Designing a minibinder against a PTS cellobiose transporter subunit

The target was the PTS cellobiose transporter subunit IIC from Lactobacillales, possibly just one domain of it: MNKKCILIVCESGISASLFVSKFIQLHKDQGEDNYIDYASISRVERRLQENQYDVLLLAPQVKKYGEAIGKSIKEAAQTSKIVYIKPEDYNTMNISKINLQVSEVLKDN

The starting design was a 72-residue minibinder: SPEEELEELDEMLDMLQRAYLRAFQEGKDELYRRLKDVFNRLRRLVKNYGEVSPGDIEEMKREAREILREAQ

Structure prediction before any mutation:
């Protein structure tokens, strides 16, 4: 049993707080003891300097930064996996489906 | 300068938001509510920055720093 670190990446912090809160609540309801953090896109590099993450979970609005984020992960000497949230799942707050994507990536760690 | 102050306030908003999400994650309900209240009030202050007195800004910063220390 390994505690995992998940960084949720969003374009801005305000709309992200509802999503992040629901994602945290799902992990609590499932008895998972994972560390869940968040960052707006402009703060991702600093987050990578402060902590190691197993997964970066990208909101649809920041998908276009995926290549740059991948470079930042490598520069921080991390092996984090990037998970891209599908727009339909984000727009409908389908937290369970999004968490299945994350869980699949975490199994491979 | 106003630019430097807004950057400082934005950094405080980030710290407050991380703190209240952490408190929520840890089940610290009272701390969560207090942190979220400070976060929302600071956010409104930043949104209305040009209309807020320097004295009110300094009081808000003091309040934010105090609760952030408590949350550590």
């Amino acid at each position: 049993m390994n505690k995992k670190c998940i960084l949720i990446v969003c374009e801005s912090g305000i709309s992200a707080s509802l999503f992040v809160s629901k994602f945290i609540q799902l992990h609590k309801d499932q008895g998972e003891d994972n560390y869940i953090d968040y960052a707006s896109i402009s703060r991702v590099e600093r987050r990578l300097q402060e902590n190691q993450y197993d997964v970066l979970l990208l909101a649809p609005q920041v998908k276009k930064y995926g290549e740059a984020i991948g470079k930042s992960i490598k520069e921080a000497a991390q092996t984090s996996k990037i998970v891209y949230i599908k727009p339909e799942d984000y727009n409908t707050m389908n937290i369970s489906k999004i968490n299945l994507q994350v869980s699949e990536v975490l199994k491979d760690n | 300068s106003p630019e430097e102050e807004l950057e400082e306030l934005d950094e405080m908003l980030d710290m407050l938001q991380r703190a209240y999400l952490r408190a929520f994650q840890e089940g610290k309900d009272e701390l969560y509510r207090r942190l979220k209240d400070v976060f929302n009030r600071l956010r409104r202050l930043v949104k209305n920055y040009g209309e807020v007195s320097p004295g009110d800004i300094e009081e808000m910063k003091r309040e934010a720093r105090e609760i952030l220390r408590e949350a550590q």

All structures and binding changes here were predicted by a computational model, not observed in experiments.

Mutant 1. We assessed the binder edits E11→K/Q17→R/R22→E/R43→N, and the predicted verdict was strongly detrimental. The model could not place this mutant reliably. On the binder's first helix, E11 had formed salt bridges with target R43 and R46, and Q17 had hydrogen-bonded to the target's G13 backbone. Lysine at 11 may have turned attraction into repulsion, but any of the edits could have contributed.

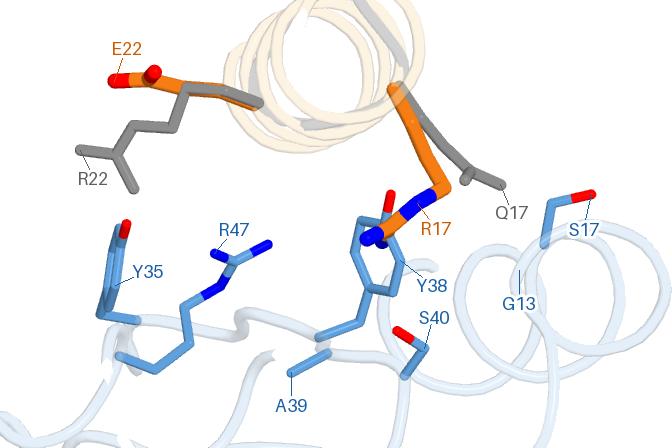
Q17→R/R22→E laid onto the earlier pose near target G13, Y35 and Y38, with old side chains gray, new ones orange and target residues blue. In every panel, a dashed line is a polar contact in that particular model; only those that persist from model to model count as bonds in the text.

Mutant 2. The modelled interface for Y20→L/L21→M was likely far worse than that of the current lead, still the starting design. No dependable pose emerged. Binder Y20 had only grazed target S17, whereas L21 had rested on a hydrophobic patch of target V20, I24 and Y38. A more flexible methionine perhaps held that patch less well.

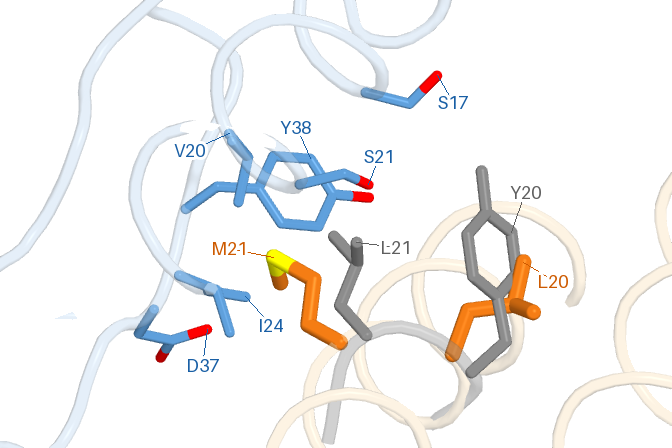
Y20→L/L21→M laid onto the earlier pose, with target S17, V20, I24 and Y38.

Mutant 3. Here was the call for Q17→D/L21→M/R22→L/G27→F: predicted binding was down. The placement was again uncertain, leaving no new contacts to read. Besides changing binder L21 on the hydrophobic patch, the edits put a charge at 17, which had leaned on target Y38, and replaced a flexible loop glycine with a bulky ring.

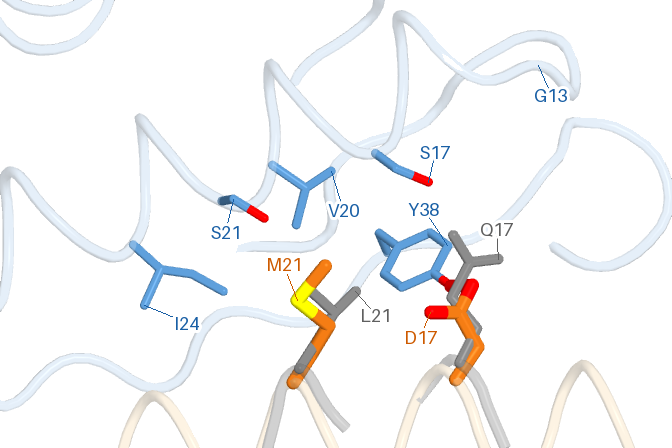
Q17→D/L21→M, with target G13, V20, I24 and Y38.

Mutant 4. We assessed E11→I/G27→D, and the predicted verdict was inconsequential. Binder I11 gave up the salt bridges to target R43 and R46, while D27, in the binder's loop, gained one to target K28. The loss and gain may have cancelled, or neither mattered much. We kept the starting design.

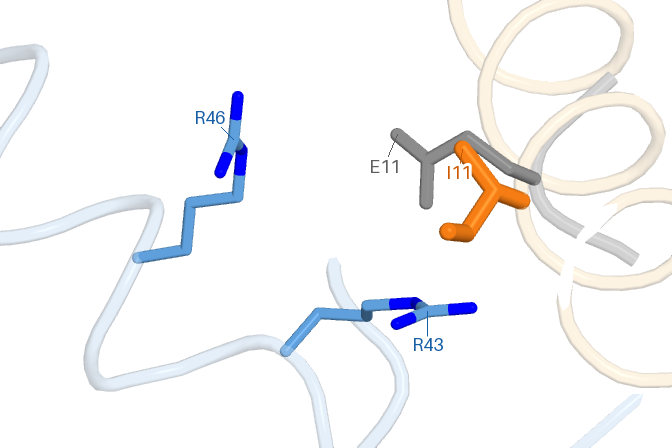
E11→I, with target R43 and R46.

Mutant 5. The modelled interface for E11→D/L21→F was likely better than that of the current lead. Binder D11 kept both salt bridges with a shorter side chain. Binder F21 still covered target V20, I24 and Y38, and now reached S17 too. The broader ring probably filled the patch more completely, although the edits were not tested separately. We carried both forward.

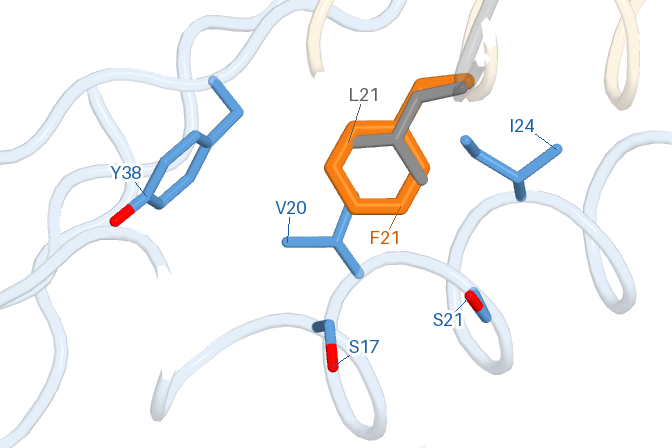
L21→F, with target S17, V20, I24 and Y38.

Mutant 6. Here was the call for F21→M/F24→E: predicted binding was sharply down. The model found no convincing arrangement for the pair. Binder F24 had lain against target S21, I24 and Q25, one helical turn beyond F21. Removing both rings, and putting a charge beside an isoleucine, plausibly weakened the hydrophobic centre of the interface.

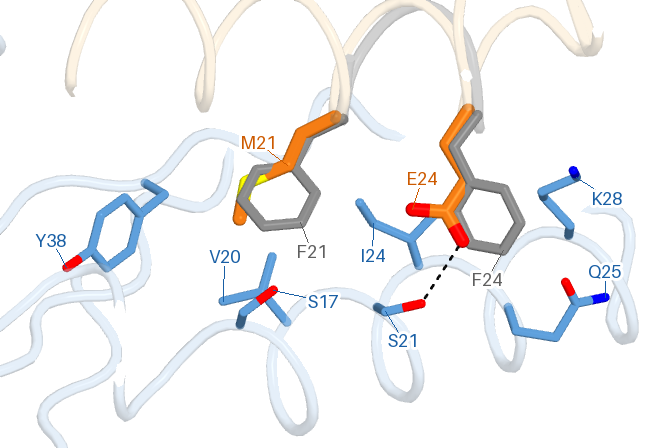
F21→M/F24→E, with target V20, S21, I24, Q25 and Y38.

Mutant 7. We assessed D14→N/R43→S, and the predicted verdict was detrimental. Binder D14 had made salt bridges with target R43 and R47, which neutral N14 replaced with hydrogen bonds. On the binder's second helix, R43 had pressed against target I14, which the short serine hardly reached. Either change could have accounted for the drop.

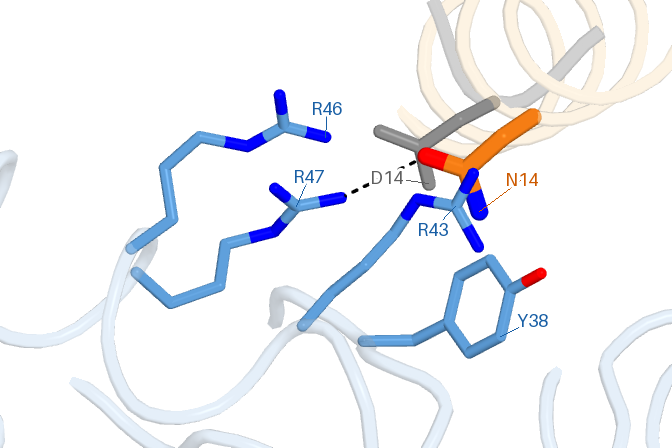
D14→N, with target R43 and R47.

Mutant 8. The modelled interface for Q17→M/Y20→Q/F24→Q/R43→Y was likely better than that of the current lead. Binder M17 traded a hydrogen bond to the target's G13 backbone for contact with target S12, A16, S17 and Y38. Binder Q20 hydrogen-bonded to target S17, and Q24 to target S21 while staying against I24. Binder Y43 covered target G13 as well as I14.

Elsewhere, binder Y32 gained a hydrogen bond to target S21, and binder D14 lost its salt bridge to target R43. Amides for the serines and nonpolar bulk for the surface nearby looked like a good match, but no single edit could take the credit. All four went into the current lead.

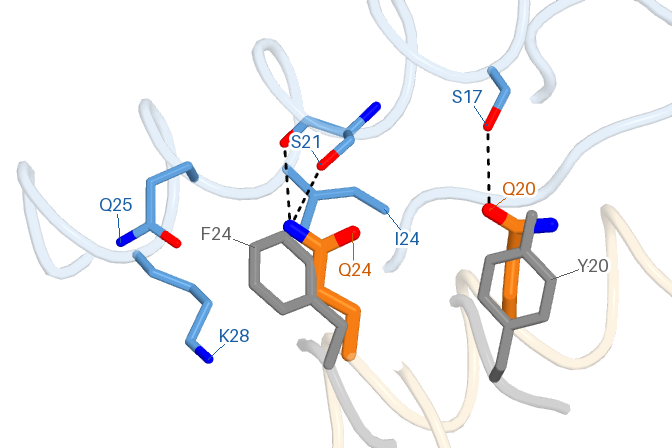
Y20→Q/F24→Q, with target S17, S21, I24 and K28.

Mutant 9. Here was the call for R18→Q/F21→Q: predicted binding was sharply down. Binder R18 had formed salt bridges with target D37 and E50, whereas Q18 made only hydrogen bonds, to D37 and R47. Binder Q21 left the hydrophobic patch to bond with target Y35 and D37. The new hydrogen bonds apparently could not repay the lost charge pairing and burial.

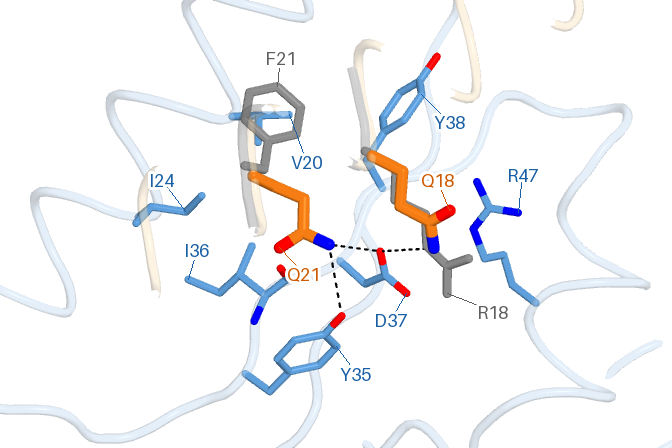
R18→Q/F21→Q, with target V20, I24, Y35, D37, Y38 and R47.

Mutant 10. We assessed M17→I/Q25→L, and the predicted verdict was detrimental. Binder I17, shorter and branched, kept only target Y38 among methionine's partners. Binder L25 still touched target I24 and I36, but lost Y35 and the hydrogen bond to the I36 backbone. That bond, to a target strand, needed a polar group that leucine lacks.

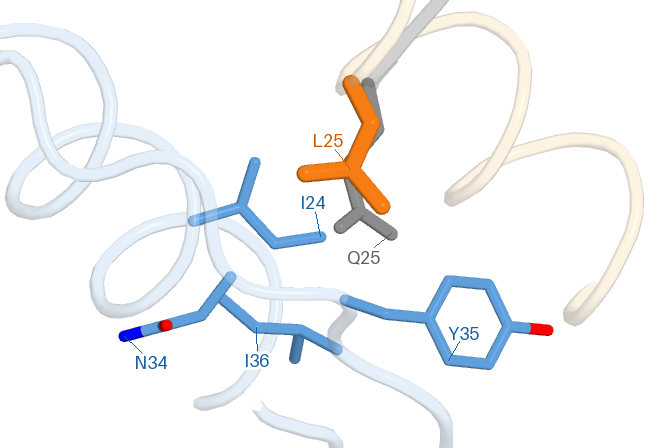
Q25→L, with target I24, Y35 and I36.

Mutant 11. The modelled interface for D14→S/R44→F was likely better than that of the current lead. Binder S14 kept a hydrogen bond to target S40 but gave up aspartate's salt bridge to target R47 and its contact with target R43. Binder position 44 had no lasting target contact before or after. Binder F39 newly reached target S17, but the contacts did not really explain the gain. We carried both edits forward.

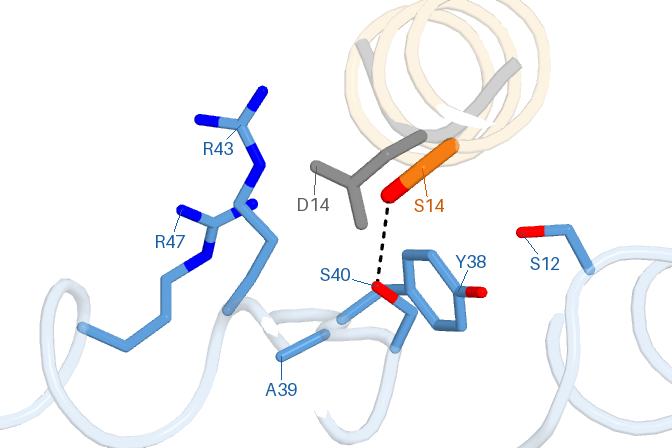
D14→S, with target S40, R43 and R47.

Mutant 12. Here was the call for Q25→K/G27→Q: predicted binding was sharply down. The model gave no trustworthy pose. Binder Q25 had sat against target I24, Y35 and I36 and bonded to the I36 backbone. Lysine may have been a poor substitute for that amide, and the loop edit brought its own uncertainty.

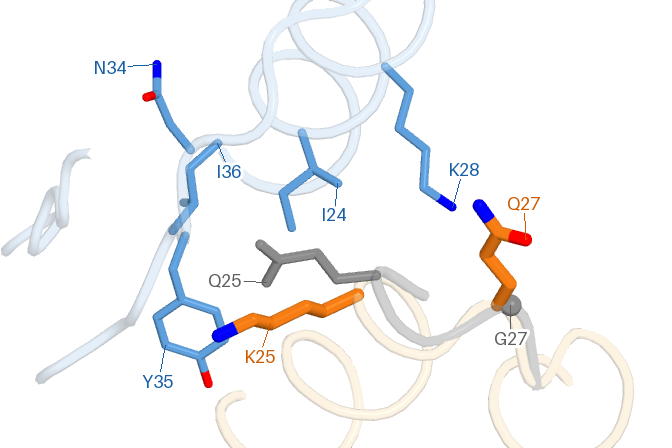
Q25→K/G27→Q laid onto the earlier pose, with target I24, K28, Y35 and I36.

Mutant 13. We assessed M17→I/F21→Y/Y32→H/Y43→F, and the predicted verdict was strongly detrimental. The binder could not be positioned with confidence. Each edit looked modest, but together they disturbed binder M17 and F21 around target Y38, Y32's hydrogen bond to target S21, and Y43's cover of target G13 and I14. Small mismatches may have added up.

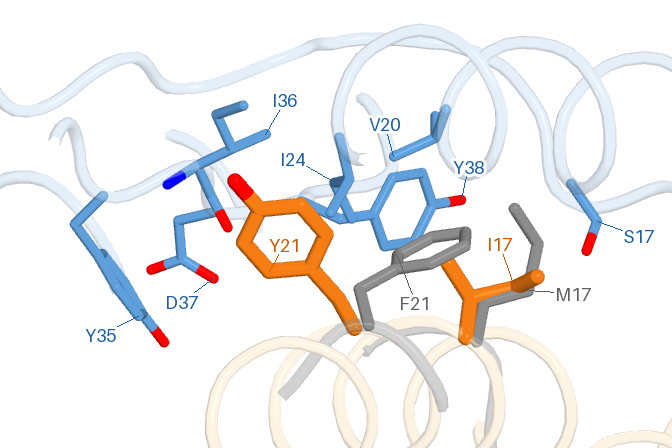
M17→I/F21→Y laid onto the earlier pose, with target S17, V20, I24 and Y38.

Mutant 14. The modelled interface for S14→D/M60→F was likely worse than that of the current lead. This was despite binder D14 forming salt bridges with target R43 and R47 and bonding to S40. Binder position 60, on the third helix, stayed clear of the target. With mutant 11, this hinted that serine suited position 14 better, perhaps because burying a charge was costly, though an indirect effect of F60 remained possible.

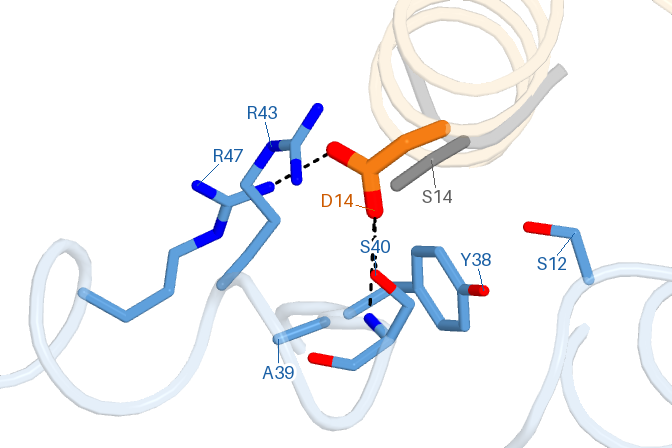
S14→D, with target S40, R43 and R47.

Mutant 15. Here was the call for M17→F/G27→E: predicted binding was sharply down. No reliable complex emerged. Binder M17 had fitted among target S12, A16, S17 and Y38, where a rigid ring may have been too bulky. An acid at binder position 27 had been tolerated in mutant 4, which cast more suspicion on F17 without isolating it.

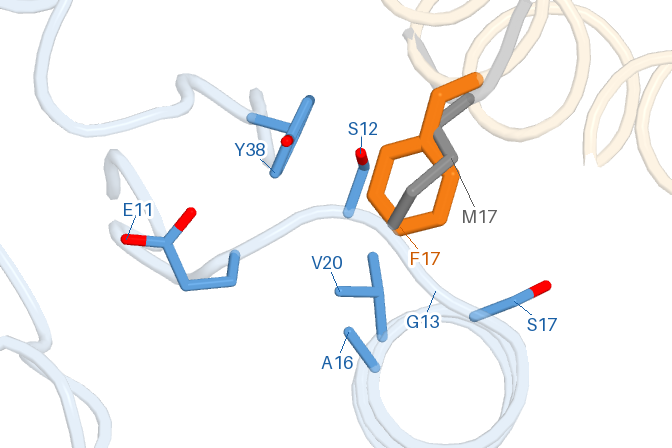
M17→F, with target S12, A16, S17 and Y38.

Mutant 16. We assessed F21→I/F39→E, and the predicted verdict was strongly detrimental. Binder I21 kept target V20 and I24 and touched D37, but lost S17, S21 and Y38. Binder F39 had covered target G13, I14 and S17, whereas E39 only brushed S17. Binder M17 and Q20 also lost contacts. New salt bridges from binder E7 and D11 to target arginines apparently could not replace the two rings.

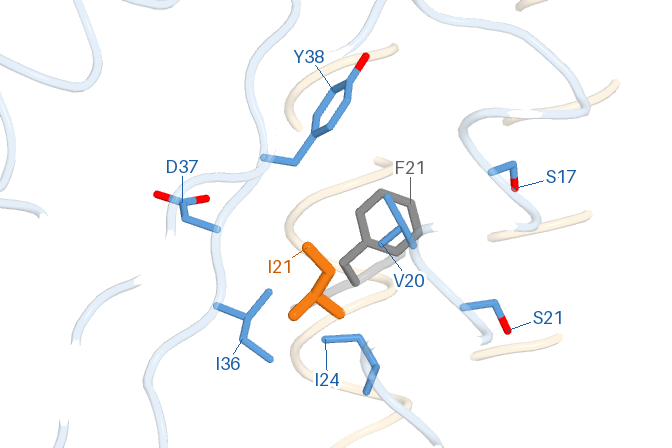
F21→I, with target S17, V20, S21, I24, D37 and Y38.

Mutant 17. The modelled interface for Q25→M/Y43→D was likely worse than that of the current lead. Binder M25 kept glutamine's contacts with target I24, Y35 and I36, but not its backbone hydrogen bond, echoing mutant 10. Binder D43 lost target G13 and set a charge beside hydrophobic I14. Both changes were plausible costs.

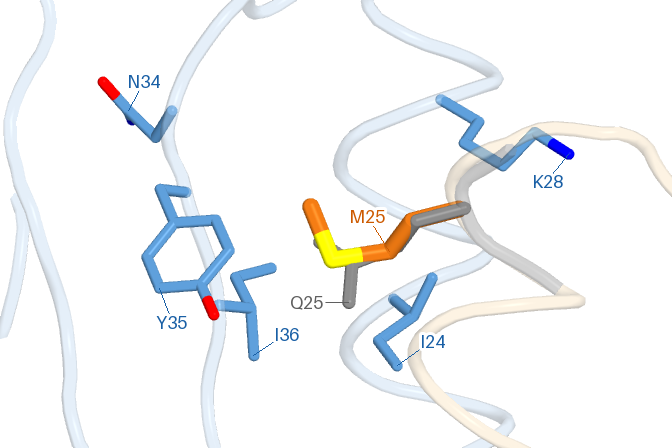
Q25→M, with target I24, Y35 and I36.

Mutant 18. Here was the call for D10→H/R18→L/F21→Y/Q25→E: predicted binding was sharply down. The pose was too uncertain to interpret. Binder D10 had scarcely met target S12, so the other edits seemed likelier causes. Binder L18 could not form a salt bridge with target D37, Y21 added a hydroxyl at the hydrophobic patch, and E25 lacked the amide that had bonded to target I36.

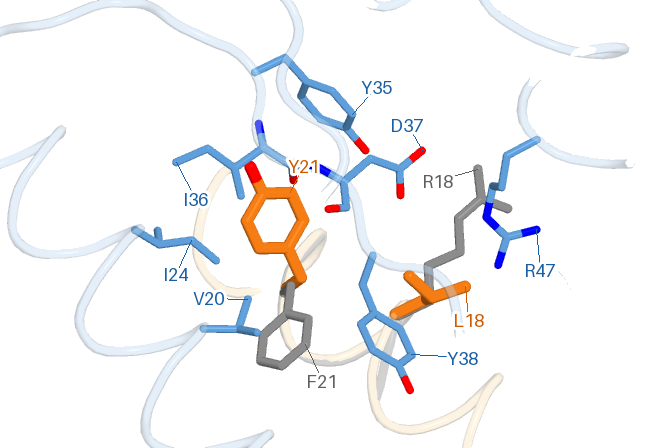
R18→L/F21→Y laid onto the earlier pose, with target V20, I24, D37, Y38 and R47.

Mutant 19. We assessed Q20→N/R22→F, and the predicted verdict was inconsequential. The shorter binder N20 lost the hydrogen bond to target S17, and binder F21 slipped off target S21. Meanwhile binder F22 settled against target Y35 and D37, where arginine had only skimmed Y35. These changes may have balanced, and we kept the current lead.

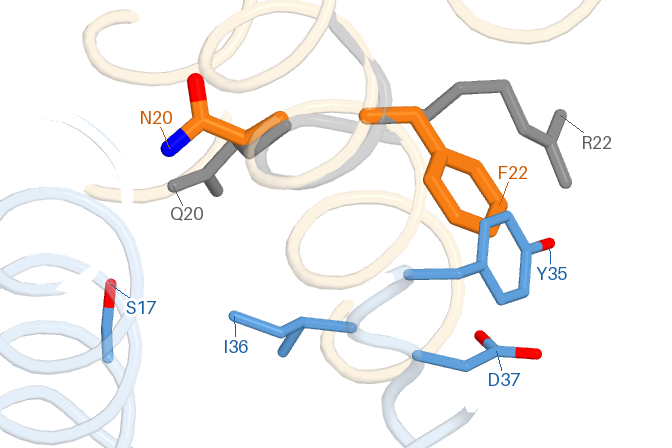
Q20→N/R22→F, with target S17, Y35 and D37.

The best design overall was mutant 11, carrying E11→D/D14→S/Q17→M/Y20→Q/L21→F/F24→Q/R43→Y/R44→F. It was predicted to bind far better than the starting design, with a confidently modelled interface.

Its sequence was: SPEEELEELDDMLSMLMRAQFRAQQEGKDELYRRLKDVFNRLYFLVKNYGEVSPGDIEEMKREAREILREAQ

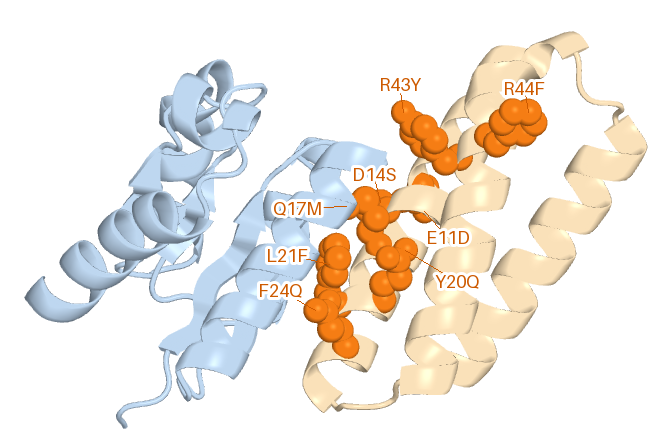
The whole final complex, with the target pale blue, the binder pale orange and side chains that differ from the start as orange spheres.

So what did this target want? Edits always came in groups, so each preference was an inference. The predictions favored a hydrophobic centre, with binder F21 over target V20, I24 and Y38, and a flexible M17 reaching target S12, A16 and S17. They also favored aromatic rings at binder 39 and 43, covering target G13 and I14.

Around that centre, the predictions favored neutral hydrogen-bonding groups: binder Q25 for the target's I36 backbone, Q24 and Y32 for target S21, and, less firmly, Q20 for target S17 and S14 for target S40. Binder R18 paired with target D37, and D11 with target R43, although the acid at 11 appeared negotiable.

The predictions went against mutants that replaced binder F21, M17, R18 or Q25, even with similar residues, and against those with acids at 24, 39 or 43. Extra salt bridges alone were no guide to improvement. The predictions favored keeping the nonpolar patches covered and matching the polar groups around them.